A leucine on a surface loop marks this site on a protein-tyrosine-phosphatase from Hyphomicrobiales. A pair of glutamines and a pair of threonines follow it along the chain, and a second loop runs nearby. A 91-residue helical minibinder was modelled against this surface.

Target sequence: MKTVLFLCTGNYYRSRFAEQVFDDRAARLSVPWRATSRALSLERGSGNVGPISRFAADALRRMGLEPSSRLPQQATTADLQRADLVVALKDAEHRPLLAERFSAWSAEHLADVVFWDVDDIDVLDPASALSRIEANVGALCETLRIAPHDRT

Starting binder: MKLTKEKARAVVELAFEMINIAEEAVRKGLEPFFFTEEELAEIREFARETKEELERTEDEEEKEALITNLAVALAQLYGHEGRDAVFRILN

Folding the sequences together gives this model.
Amino acid sequence: MKTVLFLCTGNYYRSRFAEQVFDDRAARLSVPWRATSRALSLERGSGNVGPISRFAADALRRMGLEPSSRLPQQATTADLQRADLVVALKDAEHRPLLAERFSAWSAEHLADVVFWDVDDIDVLDPASALSRIEANVGALCETLRIAPHDRT
Amino acid sequence: MKLTKEKARAVVELAFEMINIAEEAVRKGLEPFFFTEEELAEIREFARETKEELERTEDEEEKEALITNLAVALAQLYGHEGRDAVFRILN
């Protein structure tokens, strides 16, 4: 079973939705991958209320999924090393955080990170952001379904 | 941030005290705590798991991540004052 790691700044909203939608779609398509997610800078989310954004929770429920009660968690180098694929939700936001906070890992692996273009709620409304994440997850699952299963 | 055994233990003790207070407030229906008893039980379990991992790990990056996870969990209950209480113990 291979693992995709989704990253956003706080592990509260974008990466949480991506994680649960990926697991649902990969299971439905029999793609032998699982998702996990982490924060690049968890401390920036200290004002968040509850384990997961209400926007993500509501969208997951509309899809028939139960929102996870798992608390947001800070990424470590070990998390990055264990992942078979790393996906960051917003290039302009997350590339500098990876380079700064995980410089040794990034020196070897940053070019392998898949960067999406999904802004946080201060720039992009939730309906648009979650729709983009869902579309990107679908495309990713299709790519992984076609590729050799044992390696990325 | 240099994390001593004594500081980690103090942070964990603070976290459980603050969770106890939040659980009592929720049982009494006091605002501003808008958590269910089930949600608080999950926070308590998270704190318990974090305590156990802090006791096992020797890696400084992992210790810092565990403390940050806990500080942010307390911030969910108490806002920035919960986070700040943790950081006052650390320095």

All structures and outcomes described here were computed, so they are plausible predictions that no experiment has checked. Each mutant was made from and compared with the parent, the best design up to that point.

The first mutant was Q76N/R83Y. Binder Gln76, on helix 3, hydrogen-bonded to the backbone of target Gly50, and Arg83, on helix 4, to target Ser46. With both replacements introduced, predicted affinity held about steady, and the parent stayed. Asn76 kept the backbone bond, while Tyr83 lay against target Glu43 and Ser46 without bonding. A shorter amide could apparently still reach the loop.

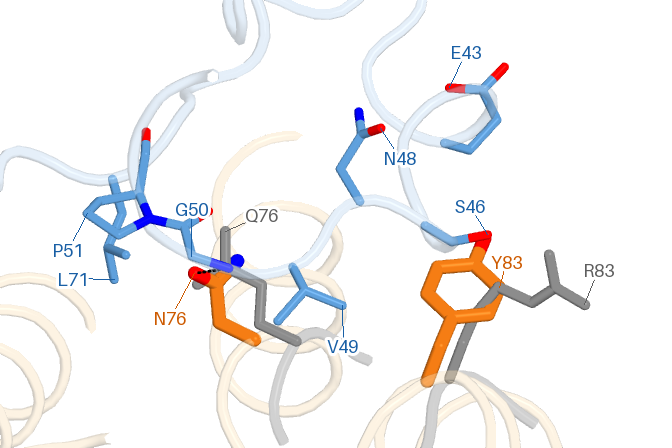
Q76N/R83Y, with old side chains in gray, new ones in orange and target residues, including Glu43, Ser46 and Gly50, in blue. Dashes in these pictures mark polar contacts in a single prediction; the discussion ignores those that don't recur across predictions.

R83M alone replaced the arginine bonded to target Ser46. For this binder it was predicted to be roughly neutral, and it was not kept. Methionine rested on target Glu43 and Ser46, suggesting that packing could stand in for that hydrogen bond.

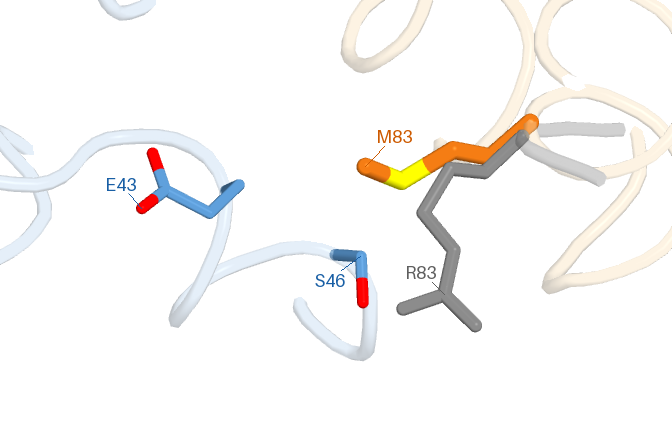
R83M beside target Glu43 and Ser46.

E61L replaced a helix 3 glutamate that touched target Thr76 and Thr77 and hydrogen-bonded to both the backbone and side chain of Thr77. It was expected to weaken the complex and was dropped. The mutant could not be placed reliably, plausibly because leucine cannot accept either bond.

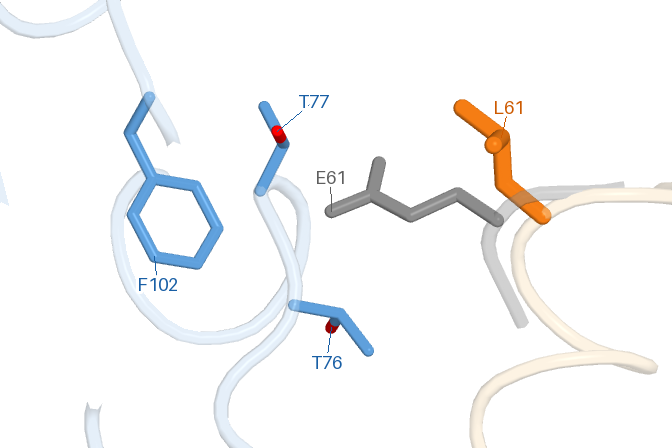
E61L laid onto the parent's pose, near target Thr76, Thr77 and Phe102.

V72L enlarged a helix 3 valine that sat against target Leu42 and Ser46. For this mutant, computed binding was lower, so valine stayed. No dependable pose emerged, but I suspect there was too little room for the longer side chain.

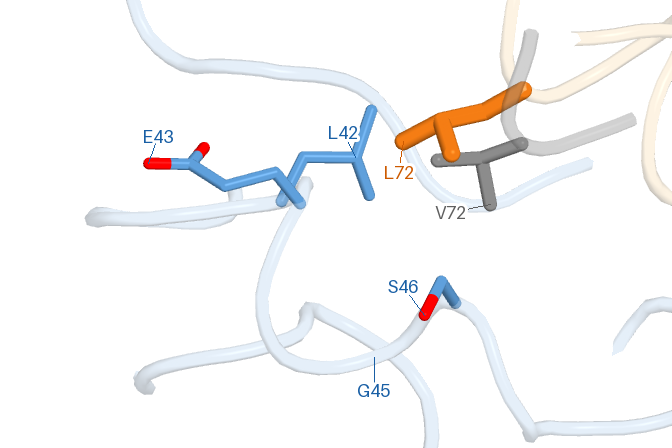
V72L with target Leu42, Glu43, Gly45 and Ser46.

E42L replaced a helix 2 glutamate hydrogen-bonded to target Ser69. This mutant was expected to surpass the parent by a wide margin, and it became the new parent. The leucine packed against Ser69, and binder Ala73 met the target's loop leucine, Leu71. Binder Gln76 left target Gly50 for Asn48 and the backbone of Gly45. A nonpolar side chain may suit this spot because partly burying a carboxylate can cost more than its hydrogen bond repays.

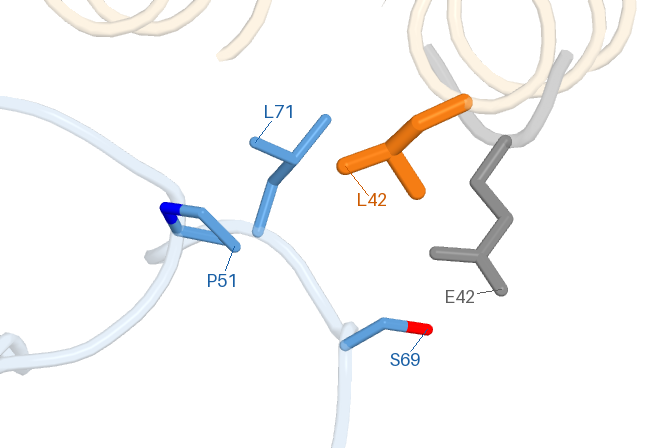
E42L among target Pro51, Ser69 and Leu71.

L30R/R83M changed binder Leu30, a loop residue with no lasting target contact, and Arg83, which now merely leaned on target Ser46. The prediction was essentially no change in binding, and neither replacement was kept. Arg30 found no partner and Met83 kept the Ser46 contact. Binder Gln76 regained its bond to target Gly50, with no evident net benefit.

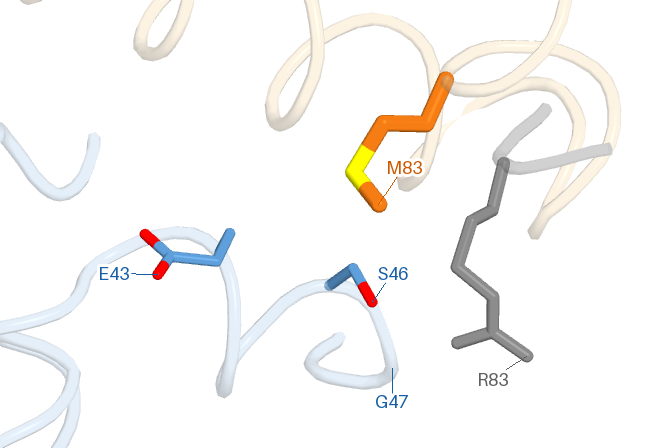
R83M near target Glu43, Ser46 and Gly47.

In I21M/V72A/R83M, binder Ile21 on helix 1 had no regular partner, Val72 touched target Leu42, and Arg83 touched target Ser46. With these introduced, predicted affinity rose, and all three were carried forward. Met21 stayed off the interface, Ala72 still met Leu42, and binder Met83 and Phe87 both reached target Glu43. The small alanine may have let helix 3 settle closer, which would fit the V72L result, but its share cannot be separated from the others.

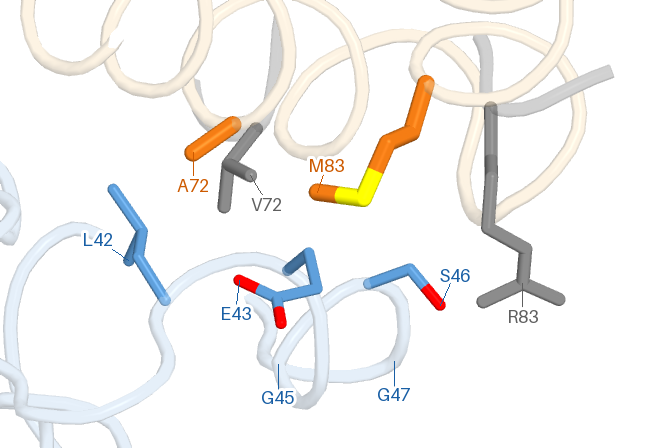
V72A and R83M with target Leu42, Glu43 and Ser46.

E31K/E81P replaced two binder glutamates, in a loop and in helix 4 respectively, neither in steady contact with the target. The pair was expected to weaken the complex greatly and was discarded. Neither new residue engaged the target, yet the binder shifted, its Gln76 losing target Gly50 and its Met83 losing target Glu43. Proline may have distorted the helix, though the charge reversal could also have mattered.

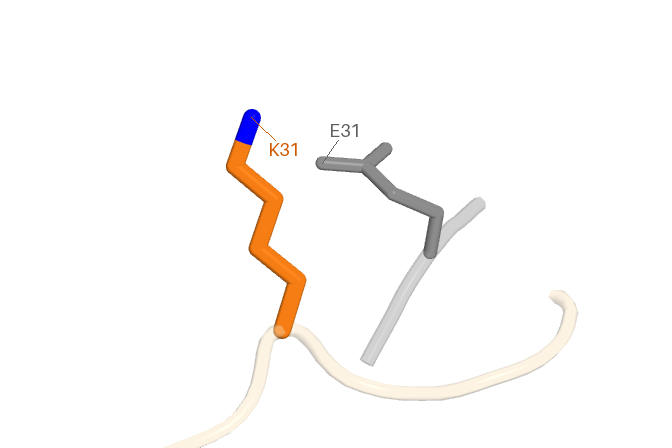
E31K, with the parent laid onto the new pose and no target residue close enough to draw.

L42I/A65N altered binder Leu42, by then only grazing target Ser69, and Ala65, which lay against target Gln74. For this pair, modelled binding was far lower, and the parent stood. The model found no convincing arrangement. Asparagine may have crowded Gln74, or the β-branched isoleucine may have fitted helix 2 poorly.

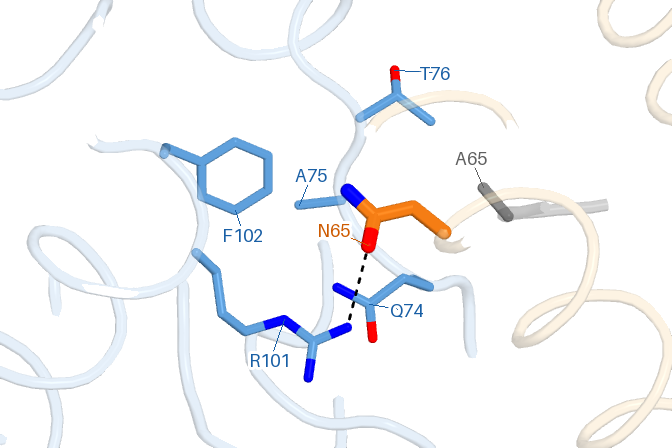
A65N with target Gln74, Ala75, Thr76, Arg101 and Phe102.

E39D/R88E changed binder Glu39 on helix 2 and Arg88 on helix 4, both without a persistent target contact. The mutant was expected to outdo the parent in binding, and took its place. Asp39 brushed target Val49, Gly50 and Pro51, while Glu88 remained unengaged. Binder Leu42 gained target Pro51, and Gln76 gained target Asn48 and Val49, although Met83 lost target Ser46. A snugger fit along that loop seems likely, but neither replacement was tested alone.

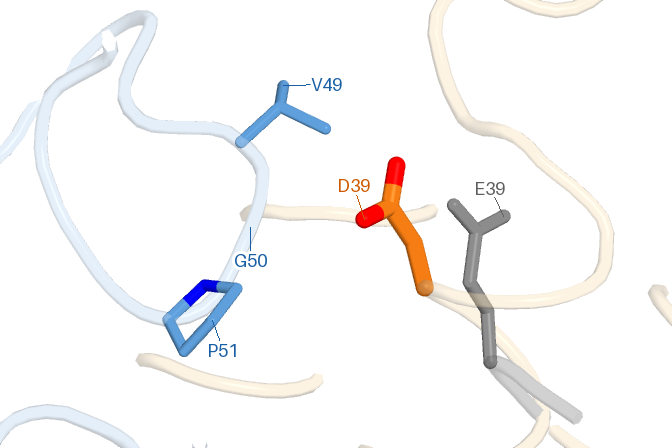
E39D beside target Val49, Gly50 and Pro51.

F46H exchanged the helix 2 phenylalanine resting on target Leu71. The prediction here was enhanced binding, and histidine was carried forward. It rested on the same leucine, so the contacts do not explain the gain. Perhaps a smaller, more polar ring better suited a partly exposed position.

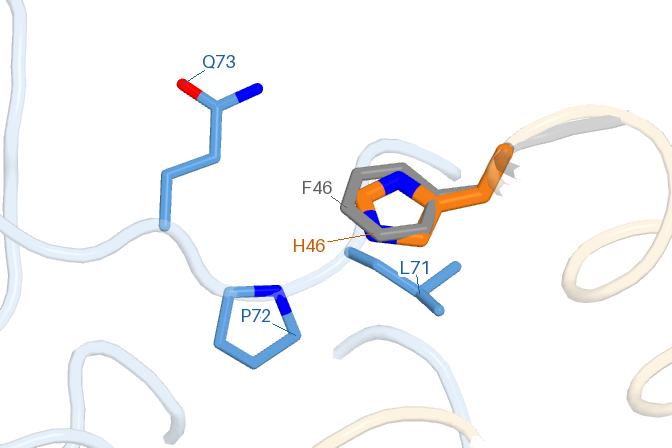
F46H with target Leu71, Pro72 and Gln73.

D39T/H46I replaced binder Asp39, then against target Gly50, and His46, against target Leu71. With these in place, predicted affinity fell sharply, and both were rejected. Thr39 only skimmed target Pro51 and Ile46 still met Leu71, but binder Leu42 moved from target Pro51 and Ser69 to Leu71. Either β-branched side chain might have disturbed the seating of helix 2.

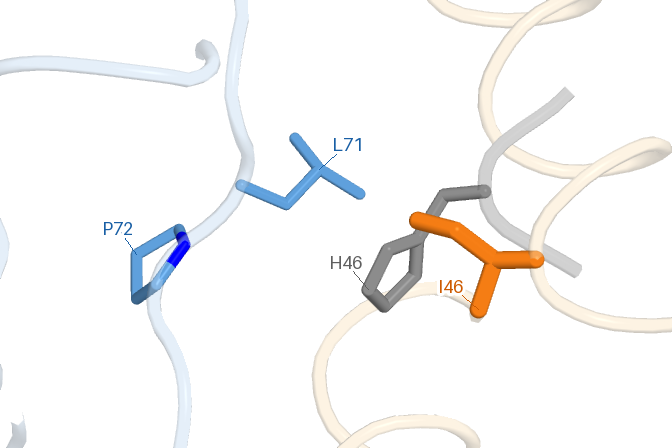
H46I beside target Leu71 and Pro72.

E61I returned to the binder glutamate that touched target Thr76 and bonded to Thr77. For this binder, it was predicted to hinder binding severely, and glutamate was retained. As with leucine, no trustworthy pose resulted. Both results suggest that nonpolar bulk could not substitute for the hydrogen bonds to Thr77.

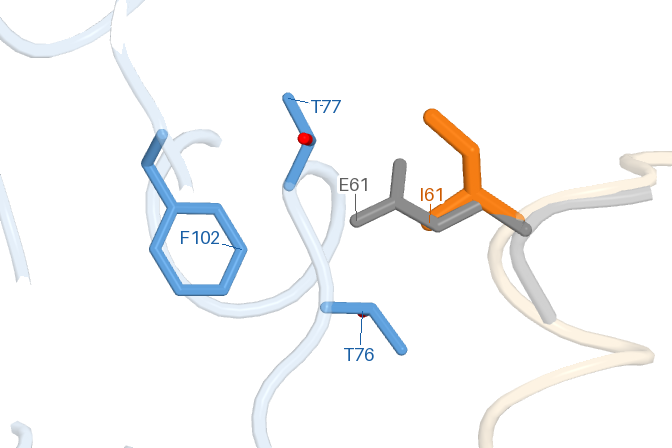
E61I near target Thr76, Thr77 and Phe102.

E62T/A65L/A72V ran along helix 3, where Glu62 lightly touched target Thr76, Ala65 met target Gln74 and Ala72 met target Leu42. The combination was expected to leave the complex much weaker and was set aside. Its position on the target was uncertain. Valine had been tolerated at 72 in earlier parents, and both mutants that enlarged Ala65 fared badly, so I suspect crowding there, although neither isolated it.

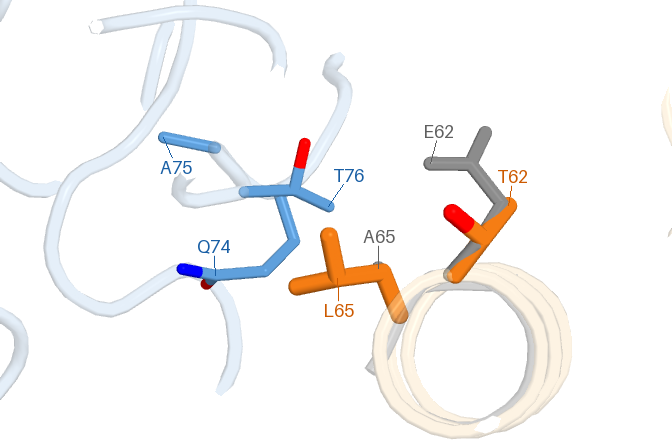
E62T and A65L laid onto the parent's pose, with target Gln74, Ala75 and Thr76.

N69A trimmed a helix 3 asparagine that packed against target Gln73 and hydrogen-bonded to the backbone of Gln74. For this replacement, computed binding was much lower, so asparagine stayed. The mutant had no well-defined pose, probably because the amide had helped fix the helix against the target's main chain.

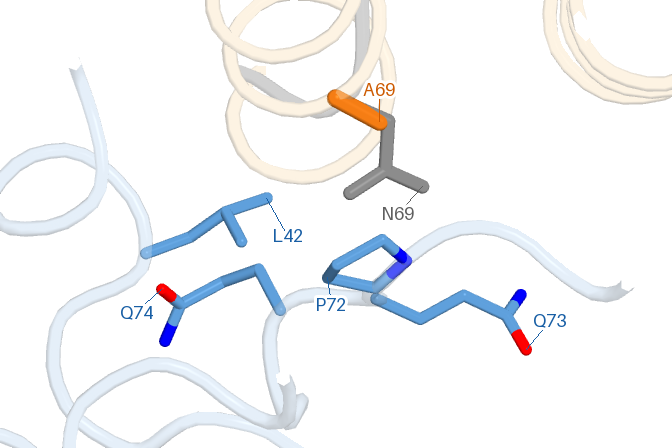
N69A with target Leu42, Pro72, Gln73 and Gln74.

Q76I replaced the binder glutamine that lay along target Asn48, Val49 and Gly50 and bonded to the Gly50 backbone. The mutant was expected to fall far short of the parent and was not kept. Ile76 met target Leu71 in a shifted pose, binder Met18 and Met21 came onto target Ser46, and binder Phe34 and Leu42 lost their loop contacts. This position seems to need a side chain that can hydrogen-bond to exposed backbone, as both glutamine and asparagine did.

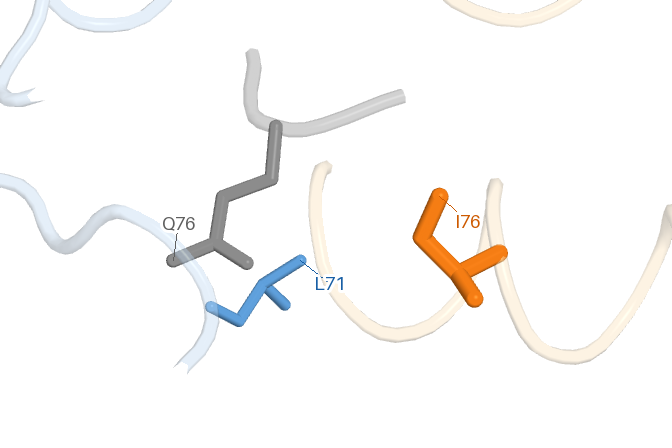
Q76I near target Leu71, with the parent laid onto the new pose.

The best design overall was therefore the one reached with F46H. It carried I21M/E39D/E42L/F46H/V72A/R83M/R88E, had a confidently modelled interface, and was predicted to bind far better than the starting binder.

Final binder: MKLTKEKARAVVELAFEMINMAEEAVRKGLEPFFFTEEDLALIREHARETKEELERTEDEEEKEALITNLAAALAQLYGHEGMDAVFEILN

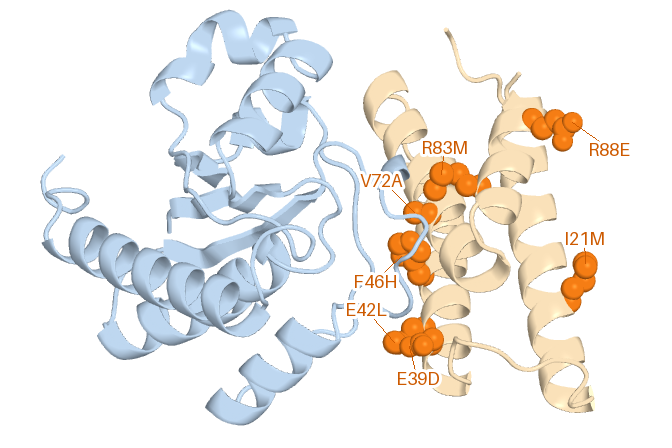
The final complex, with the target pale blue, the binder pale orange and side chains that differ from the start as orange spheres.

Against this target, the predictions favor polar anchors on binder helix 3: glutamate at 61 for target Thr77, asparagine at 69 for the target's Gln74 backbone, and an amide at 76 for the loop around target Gly50. Between them they favor small residues, with alanine at 72 facing target Leu42 and, less certainly, at 65 facing target Gln74. On helix 2 they favor leucine at 42 against target Pro51 and Ser69, and histidine at 46 against target Leu71. Binder Asp39 and Met83 fit the edges, but improved predicted binding only in company with other replacements. The predictions argue against nonpolar replacements of the anchors and extra bulk at 72 and, from combined mutants only, against enlarging 65, adding β-branched residues at 39, 42 or 46, or putting proline in helix 4.